# Antibody Fv variants against an LXG domain-containing protein

The target is an LXG domain-containing protein from Bacillaceae.

Target sequence: MIKLEENQHILIKEYQDLLITVEEALEYIVASFDNLEKTEGDRLLLDVFQALSHIASTSEQLSRLFEKESPALEGAFASFQEVAEKAAMLEGNFGDLEKKQAIIREQLYPAYTGWSQRVQQELASYTQS

Starting Fv, with VH and VL each numbered sequentially: VH: QVQLQESGPGLVKPSETLSLTCTVSGFSISDGLWHWVRQAPGKGLEWLGVIVDTGAARYNTPFTSRLTISVDTSKNQFSLKLSSVTAADTAVYYCARFATLEETHWGQGTLVTVSS VL: EIVLTQSPDFQSVTPKEKVTITCRASQSVVNSLHWYQQKPDQSPKLLIKHADTLVSGIPSRFSGSGSGTDFTLTINSLEAEDAATYYCQQRFLLTATFGQGTKLEIK

This is the structural model for those sequences.
């Protein structure tokens, strides 16, 4: 069982907070498709992508931290790759509003939520106390 | 068909602002992600940032304090402003459209020299 | 920030030989890794997209492989026209950073 340094506990806490923030942003975007102006929607989506980039970097770091000590947790961090694949679908469709919205609603948001729930579940024993 | 063309001054004085415009033809600027990339003489390609037609932009980290990318949809153009330039900002500047599922398009590039 | 490190920086190669260029990413970019060829005074030309997909019109002697952090561009049976500088580019989550480049010359 790996023993975490204080800075690693802080890193994990900040990571968890960011996971929740991105989930809320995606939920807002999906719930607001009919009412969200194109400008506001694009700004929010680019902010989400910037946050996802940070999550990807931190997930890679945490995957290495746990790779020999907790295969379940290491696997959970590494599976962010599945979310990244759905996010990549938006690159070719950013100018097509209907395709963009469908990809977010049907691909990205469900993949992110499932992944985030898995990660949070596996992290529970490290963040309780 | 799709063509990107950079335009702007080829010479900029140190400490001033470098300003370039990319004119897009054969395609609507509302349909894509629009990038600036530069290449110093004898050096590699360096990504600067991306913008969409609504004005939302992302910048490469070293440039976040000096770089502004903007868009003018009525002219089908997007622009770059890089403030406080030095000789290190001398480069060929490219505008580009990168798409994962579509063709990649590059301008022919324009040399900007930063010199007194 | 994703840093791409290419190897080698420079290689002088005999025609018809096999050439291998590597690109290592500082974090996983999944398959969002692309290869460009650039000749002097020209815009970069896309060769390989998504790590291993050959772009239409590019000769089949070019191939790409890899995923995650380690990627390879291979030129089987080098031709004189392949003398150029080669760049890897990642496009993970709307960023578009490049490796430092690999210059190939013909002996």
């Amino acid at each position: 069982m790996i023993k975490l340094e204080e800075n690693q506990h802080i890193l994990i806490k900040e990571y968890q907070d960011l996971l929740i923030t991105v989930e809320e942003a995606l939920e807002y975007i999906v719930a607001s498709f009919d009412n969200l102006e194109k400008t506001e929607g694009d700004r929010l989506l680019l902010d989400v992508f910037q946050a996802l980039s940070h999550i990807a970097s931190t997930s890679e770091q945490l995957s290495r931290l746990f790779e020999k000590e907790s295969p379940a947790l290491e696997g959970a961090f590494a599976s962010f790759q599945e979310v990244a694949e759905k996010a990549a679908m938006l690159e070719g469709n950013f100018g097509d509003l209907e395709k963009k919205q469908a990809i977010i609603r049907e691909q990205l948001y469900p993949a992110y939520t499932g992944w985030s729930q898995r990660v949070q579940q596996e992290l529970a024993s490290y963040t309780q106390s | 068909q799709v063509q990107l063309q950079e335009s702007g001054p080829g010479l900029v004085k140190p400490s001033e602002t470098l300003s370039l415009t990319c004119t897009v033809s054969g395609f609507s600027i509302s349909d894509g992600l629009w990038h600036w990339v530069r290449q110093a003489p004898g050096k590699g390609l360096e990504w600067l940032g991306v913008i969409v037609d609504t004005g939302a932009a992302r910048y490469n980290t070293p440039f976040t304090s000096r770089l502004t990318i903007s868009v003018d949809t009525s002219k089908n153009q997007f622009s770059l402003k890089l403030s406080s330039v030095t000789a290190a900002d001398t480069a060929v500047y490219y505008c580009a459209r990168f798409a994962t599922l579509e063709e990649t398009h590059w301008g022919q590039g324009t040399l900007v020299t930063v010199s007194s | 920030e994703i840093v791409l490190t290419q190897s080698p920086d420079f290689q002088s190669v005999t025609p018809k030989e096999k050439v291998t260029i590597t690109c290592r990413a500082s974090q996983s970019v999944v398959n969002s890794l692309h290869w460009y060829q650039q000749k002097p005074d020209q815009s970069p030309k896309l060769l390989i997209k998504h790590a291993d997909t050959l772009v239409s019109g590019i000769p089949s002697r070019f191939s790409g492989s890899g995923s995650g952090t380690d990627f390879t561009l291979t030129i089987n049976s080098l031709e004189a026209e392949d003398a150029a500088t080669y760049y890897c580019q990642q496009r993970f989550l709307l960023t578009a950073t490049f490796g430092q480049g690999t210059k190939l010359e013909i002996k």

All structures and effects on binding described here are computed predictions rather than measurements.

## VL F92L

With VL F92L, the binder is predicted to grip the target worse. In the starting design, this CDR-L3 phenylalanine rests against target A56 and A84, whose small side chains leave room for a ring. Leucine is also hydrophobic, but smaller and branched. The candidate cannot be placed reliably on the target, so its contacts offer no explanation. The starting Fv remains the working design.

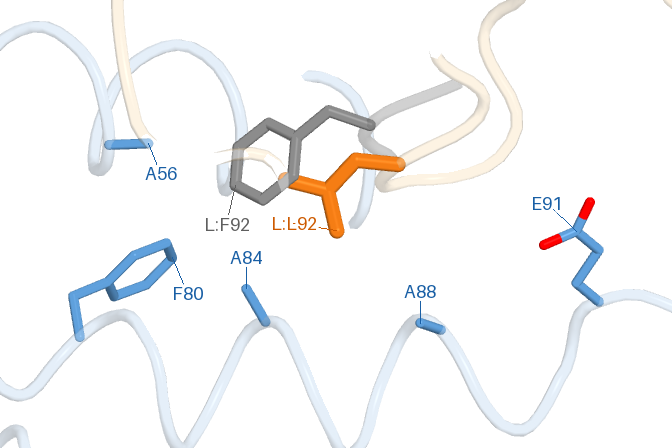
VL F92L, with the old side chain in gray, the new one in orange, and target A56, F80, A84, A88 and E91 in blue. Throughout, dashed lines are the polar contacts of just the one model drawn; the text counts only contacts that most of the models share.

## VL L93V

With VL L93V, predicted binding weakens. The CDR-L3 leucine lies against target F49, L52 and S53, a largely nonpolar stretch of helix. Valine is one carbon shorter and may not reach this surface, although the candidate's placement is too uncertain to confirm that. Leucine stays.

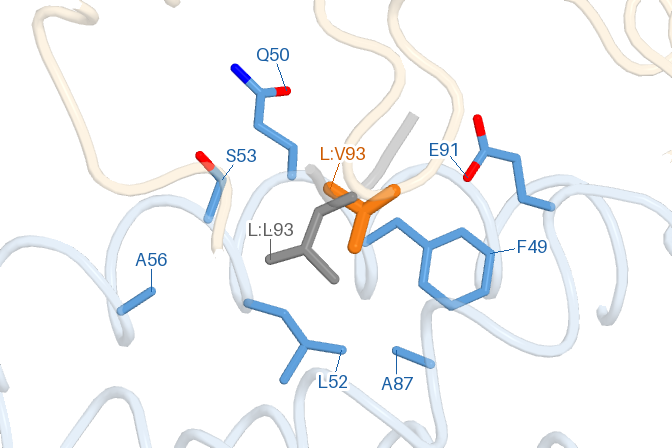
VL L93V among target residues including F49, L52, S53 and A87.

## VL R91Y

Introducing VL R91Y increases the binder's computed affinity. Despite its complementary charge, the CDR-L3 arginine only grazes target E91, whereas tyrosine settles against it. Fit therefore seems to matter more than charge here. Elsewhere, VH T54 gains a backbone hydrogen bond to target T39, and VH D53 loses its salt bridge with target K38. The mutation enters the working design.

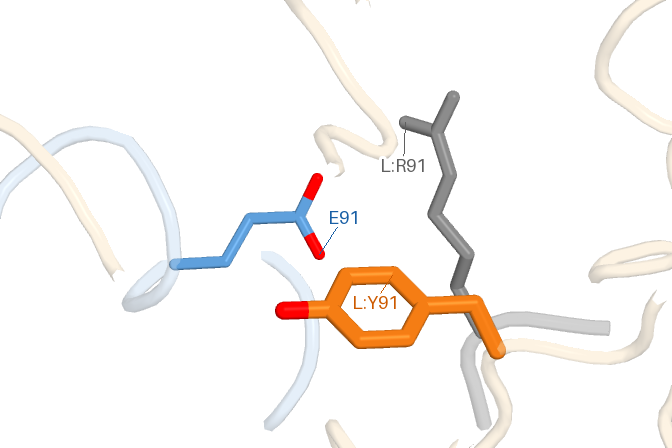
VL R91Y beside target E91.

## VH T54S

If VH T54S is made, binding is expected to be better. The CDR-H2 threonine lies against target K38, T39 and D42, hydrogen bonding to D42 and, through its backbone, to T39. Serine preserves these hydrogen bonds but no longer presses against D42, and the salt bridge between VH D53 and target K38 returns. Removing the methyl group plausibly eases crowding while leaving the useful hydroxyl. The mutation is carried forward.

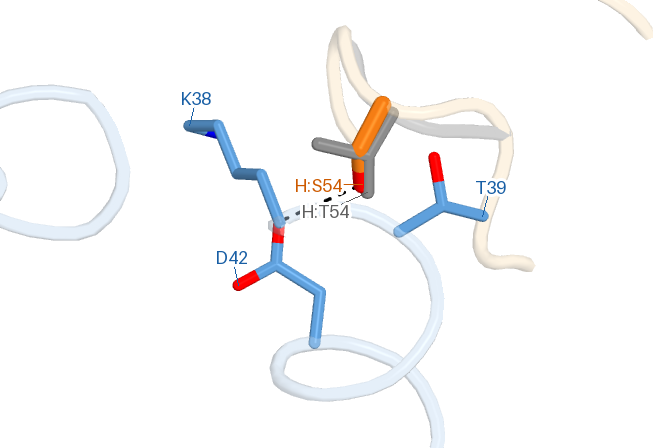
VH T54S with target K38, T39 and D42.

## VL Y91F

With VL Y91F, the modelled binder grips the target far worse. Phenylalanine makes only marginal contact with target E91, where tyrosine sits closely, and VH S54 loses its backbone hydrogen bond to target T39. Since the side chains differ only by a hydroxyl, that group probably helps seat the ring in its polar surroundings, though no specific hydrogen bond is evident. Tyrosine is retained.

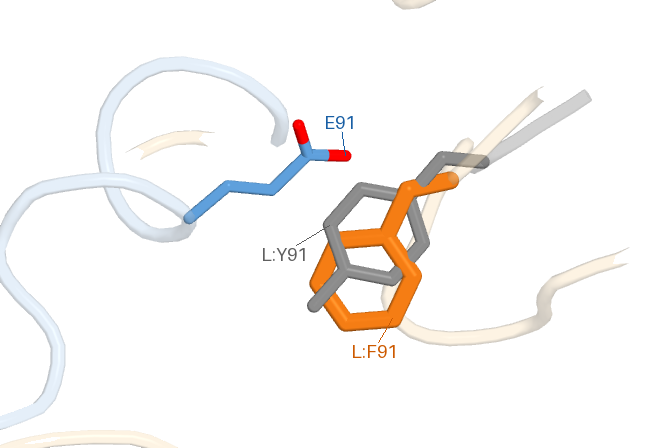
VL Y91F beside target E91.

## VL L94S

With VL L94S, predicted binding improves greatly. The CDR-L3 leucine contacts target F49 and F94, while serine keeps only F49. Around it, the interface rearranges: VH T100 and VH L101 in CDR-H3 meet target A88, and VL F92 reaches target L52, while VL Q27 and VL L93 lose their packing against target S57 and S53, respectively. The smaller side chain may let the neighbouring loops sit more favorably on the helices. This candidate becomes the working design.

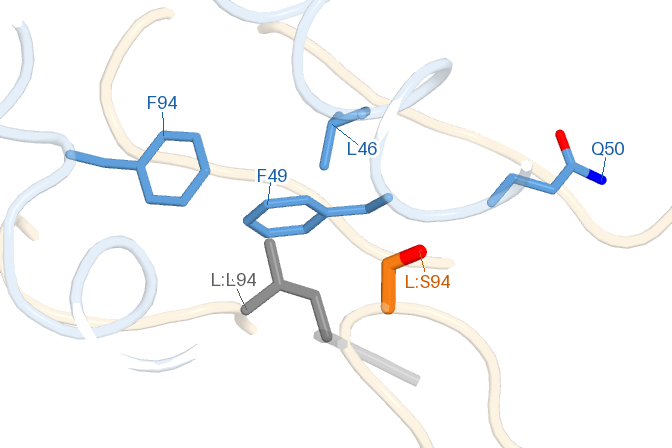
VL L94S with target L46, F49, Q50 and F94.

## VH L33E

Introducing VH L33E decreases predicted affinity. The CDR-H1 leucine fits against target F49, E91 and F94. Glutamate loses F49 and brings a negative charge close to E91, while VH T100 and VL F92 also lose packing. Repulsion and poorer nonpolar contact apparently outweigh the gains, which include a hydrogen bond from the glutamate to the backbone of target G92. The mutation is set aside.

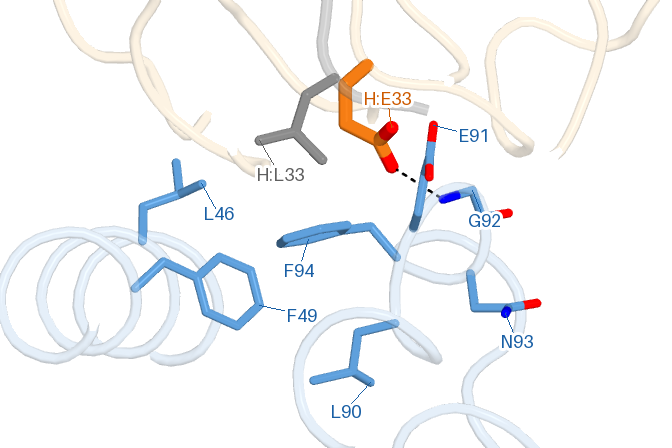
VH L33E among target residues including F49, E91, G92 and F94.

## VL V29R

If VL V29R is made, predicted binding is comparable. The CDR-L1 valine only brushes target S57, and arginine, for all its length, merely skims target S53 and S57. A salt bridge appears between VH R58 and target D47 without evident benefit. The position seems peripheral, and the working design keeps valine.

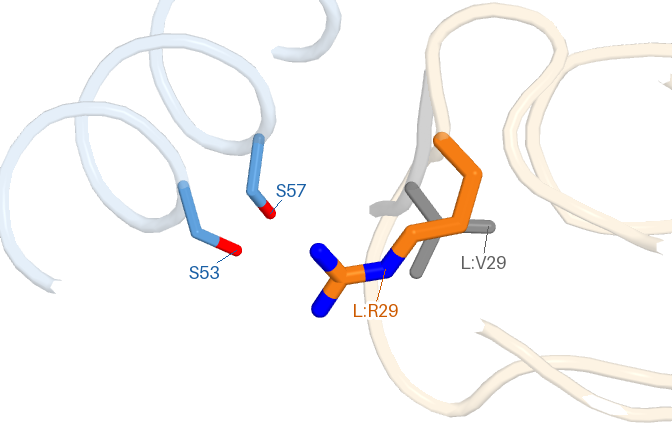
VL V29R near target S53 and S57.

## VL A96I

With VL A96I, the binder is predicted to grip the target far worse. Neither residue at this CDR-L3 position makes lasting contact with the target, so direct contacts do not explain the drop. Elsewhere, VL F92 loses target L52, and VH R58 pairs with target D47. The bulkier, β-branched isoleucine may distort the loop or its fit against VH. Alanine stays.

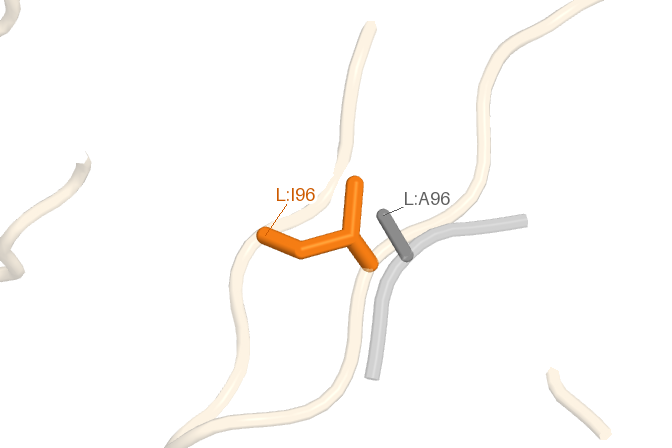
VL A96I, with no target residue close enough to be drawn.

## VH L101V

With VH L101V, computed binding holds steady. The CDR-H3 leucine rests on target A88, whereas the shorter valine makes only glancing contact with target A88 and E91. Either that packing contributes little, or its loss is offset by a new salt bridge from VH R58 to target D47 and a hydrogen bond from VL S28 to target E60. The working design is unchanged.

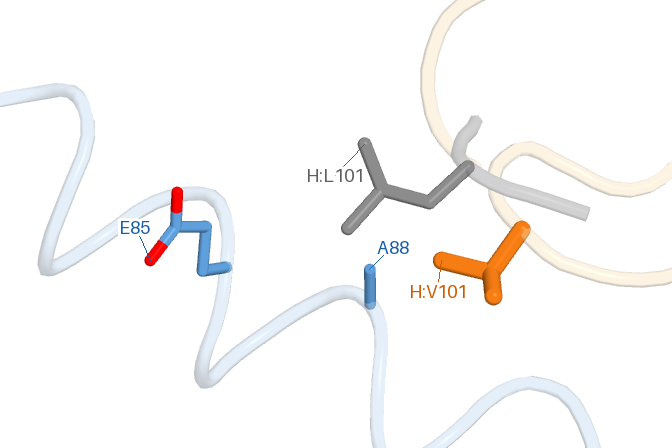
VH L101V near target E85 and A88.

## VH S54K

Introducing VH S54K lowers modelled affinity. Serine sits against target K38 and T39 and hydrogen bonds to T39 and D42, but lysine holds no stable contact. Although it could in principle pair with D42, it is probably too long for the site and may be repelled by K38. New hydrogen bonds from VH D31 to the backbone of target N93, F94 and G95 do not make up the loss. Serine is retained.

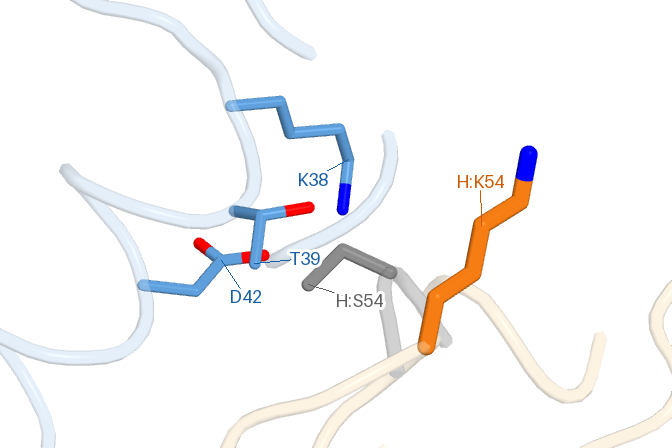
VH S54K with target K38, T39 and D42.

## VL F92T

If VL F92T is made, binding is expected to be comparable. Phenylalanine now contacts target L52, S53, F80 and A84, while threonine only grazes S53. Links from VH R58 to target D47 and from VL S28 to target E60 may compensate, but the contacts do not readily explain this tolerance. Because the unfavorable VL F92L belongs to an earlier background, leucine and threonine cannot be compared directly. Phenylalanine stays.

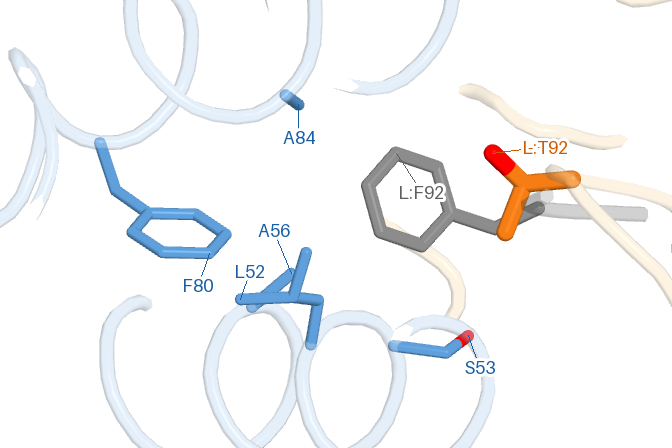
VL F92T with target L52, S53, A56, F80 and A84.

## VH L33Y

With VH L33Y, the binder's predicted grip is far worse. Tyrosine keeps leucine's contacts with target E91 and F94 but loses F49, while VH S54 gains packing against target D42. Glutamate also loses F49, which suggests that this site suits a compact nonpolar side chain better than a charged or large aromatic one. The contacts alone do not account for the size of the drop. Leucine is kept.

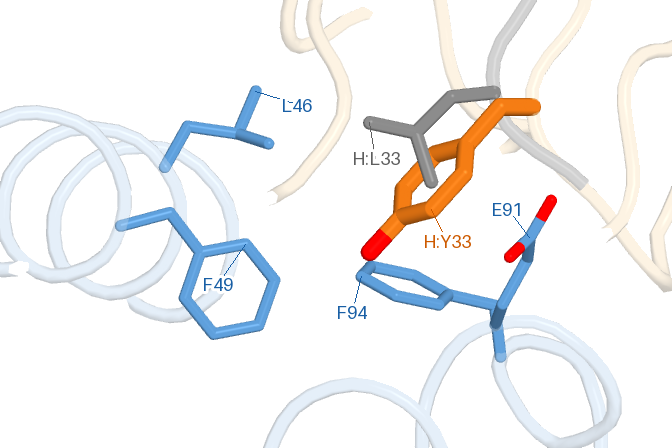
VH L33Y with target L46, F49, E91 and F94.

## VH G55V

With VH G55V, computed binding weakens sharply. The CDR-H2 glycine only brushes target T39, and the valine candidate has no dependable docked position from which to read contacts. Glycine permits tight turns that valine disfavors, so the mutation may deform the loop that presents VH D53 and VH S54, or simply crowd the target. Glycine stays.

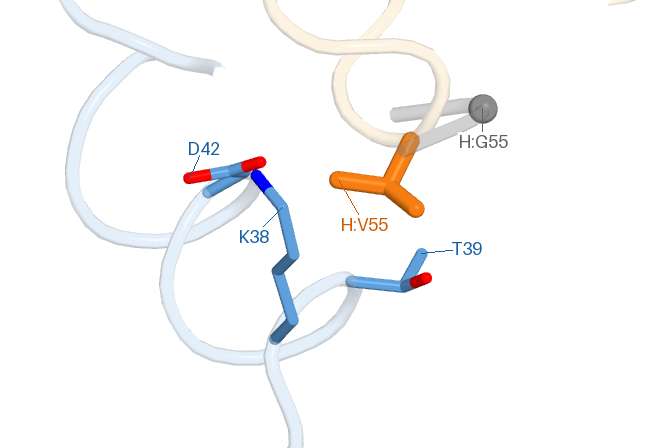
VH G55V laid onto the working design's pose, with target K38, T39 and D42.

## VH R58Y

Introducing VH R58Y leaves predicted affinity essentially unchanged. Both arginine and tyrosine at this CDR-H2 position lie against target Q50, and in the candidate VL S94 gains a hydrogen bond to the same residue. The positive charge thus appears dispensable when another large side chain covers Q50. The mutation is not carried forward.

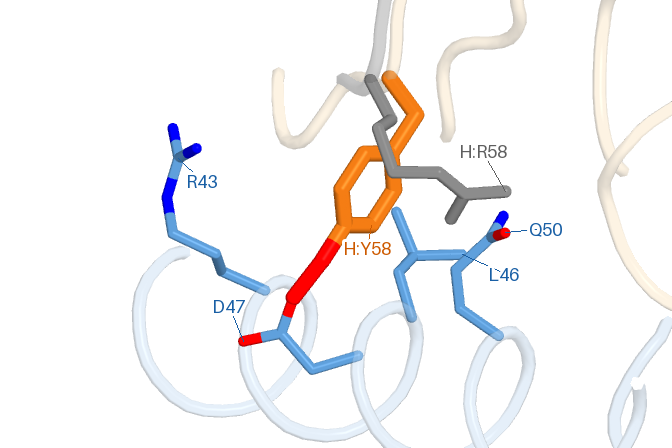
VH R58Y with target R43, L46, D47 and Q50.

## VH T54S with VL R91Y/L94S

The best design overall combines VH T54S with VL R91Y/L94S. It is predicted to bind far better than the starting Fv, and its interface is modelled with confidence.

Final sequence: VH: QVQLQESGPGLVKPSETLSLTCTVSGFSISDGLWHWVRQAPGKGLEWLGVIVDSGAARYNTPFTSRLTISVDTSKNQFSLKLSSVTAADTAVYYCARFATLEETHWGQGTLVTVSS VL: EIVLTQSPDFQSVTPKEKVTITCRASQSVVNSLHWYQQKPDQSPKLLIKHADTLVSGIPSRFSGSGSGTDFTLTINSLEAEDAATYYCQQYFLSTATFGQGTKLEIK

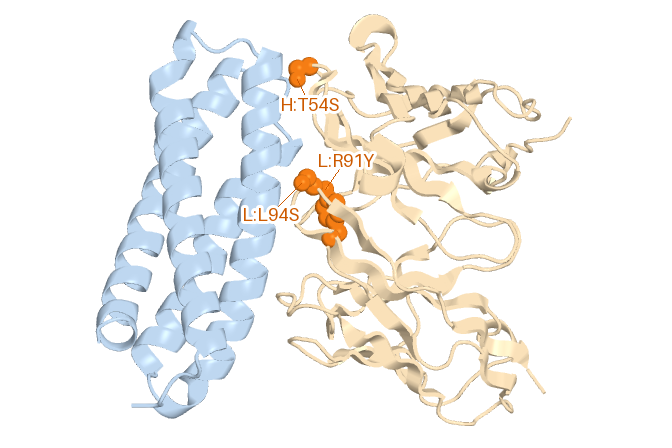
The whole final complex, with the target in pale blue, the binder in pale orange, and the side chains that differ from the start as orange spheres.

The predictions favor a binder that covers the target's nonpolar helical surface with well-fitted aliphatic side chains. Leucine suits VH 33, against target F49, E91 and F94, and VL 93, against target F49, L52, A87 and A88. Nearby, tyrosine is preferred at VL 91, and a small serine at VL 94 gives the largest gain, apparently by letting CDR-H3 reach target A88. At the polar patch formed by target K38, T39 and D42, the predictions favor a small hydrogen-bonding serine at VH 54 beside the salt-bridging VH D53.

VL V29R, VL F92T, VH L101V and VH R58Y are individually tolerated without predicted benefit. The changes to avoid are glutamate or tyrosine at VH 33, lysine at VH 54, phenylalanine or arginine at VL 91, and, at least in the starting background, leucine at VL 92 or valine at VL 93. The predictions also strongly favor keeping VH G55 and VL A96 small, even though they make little or no contact with the target.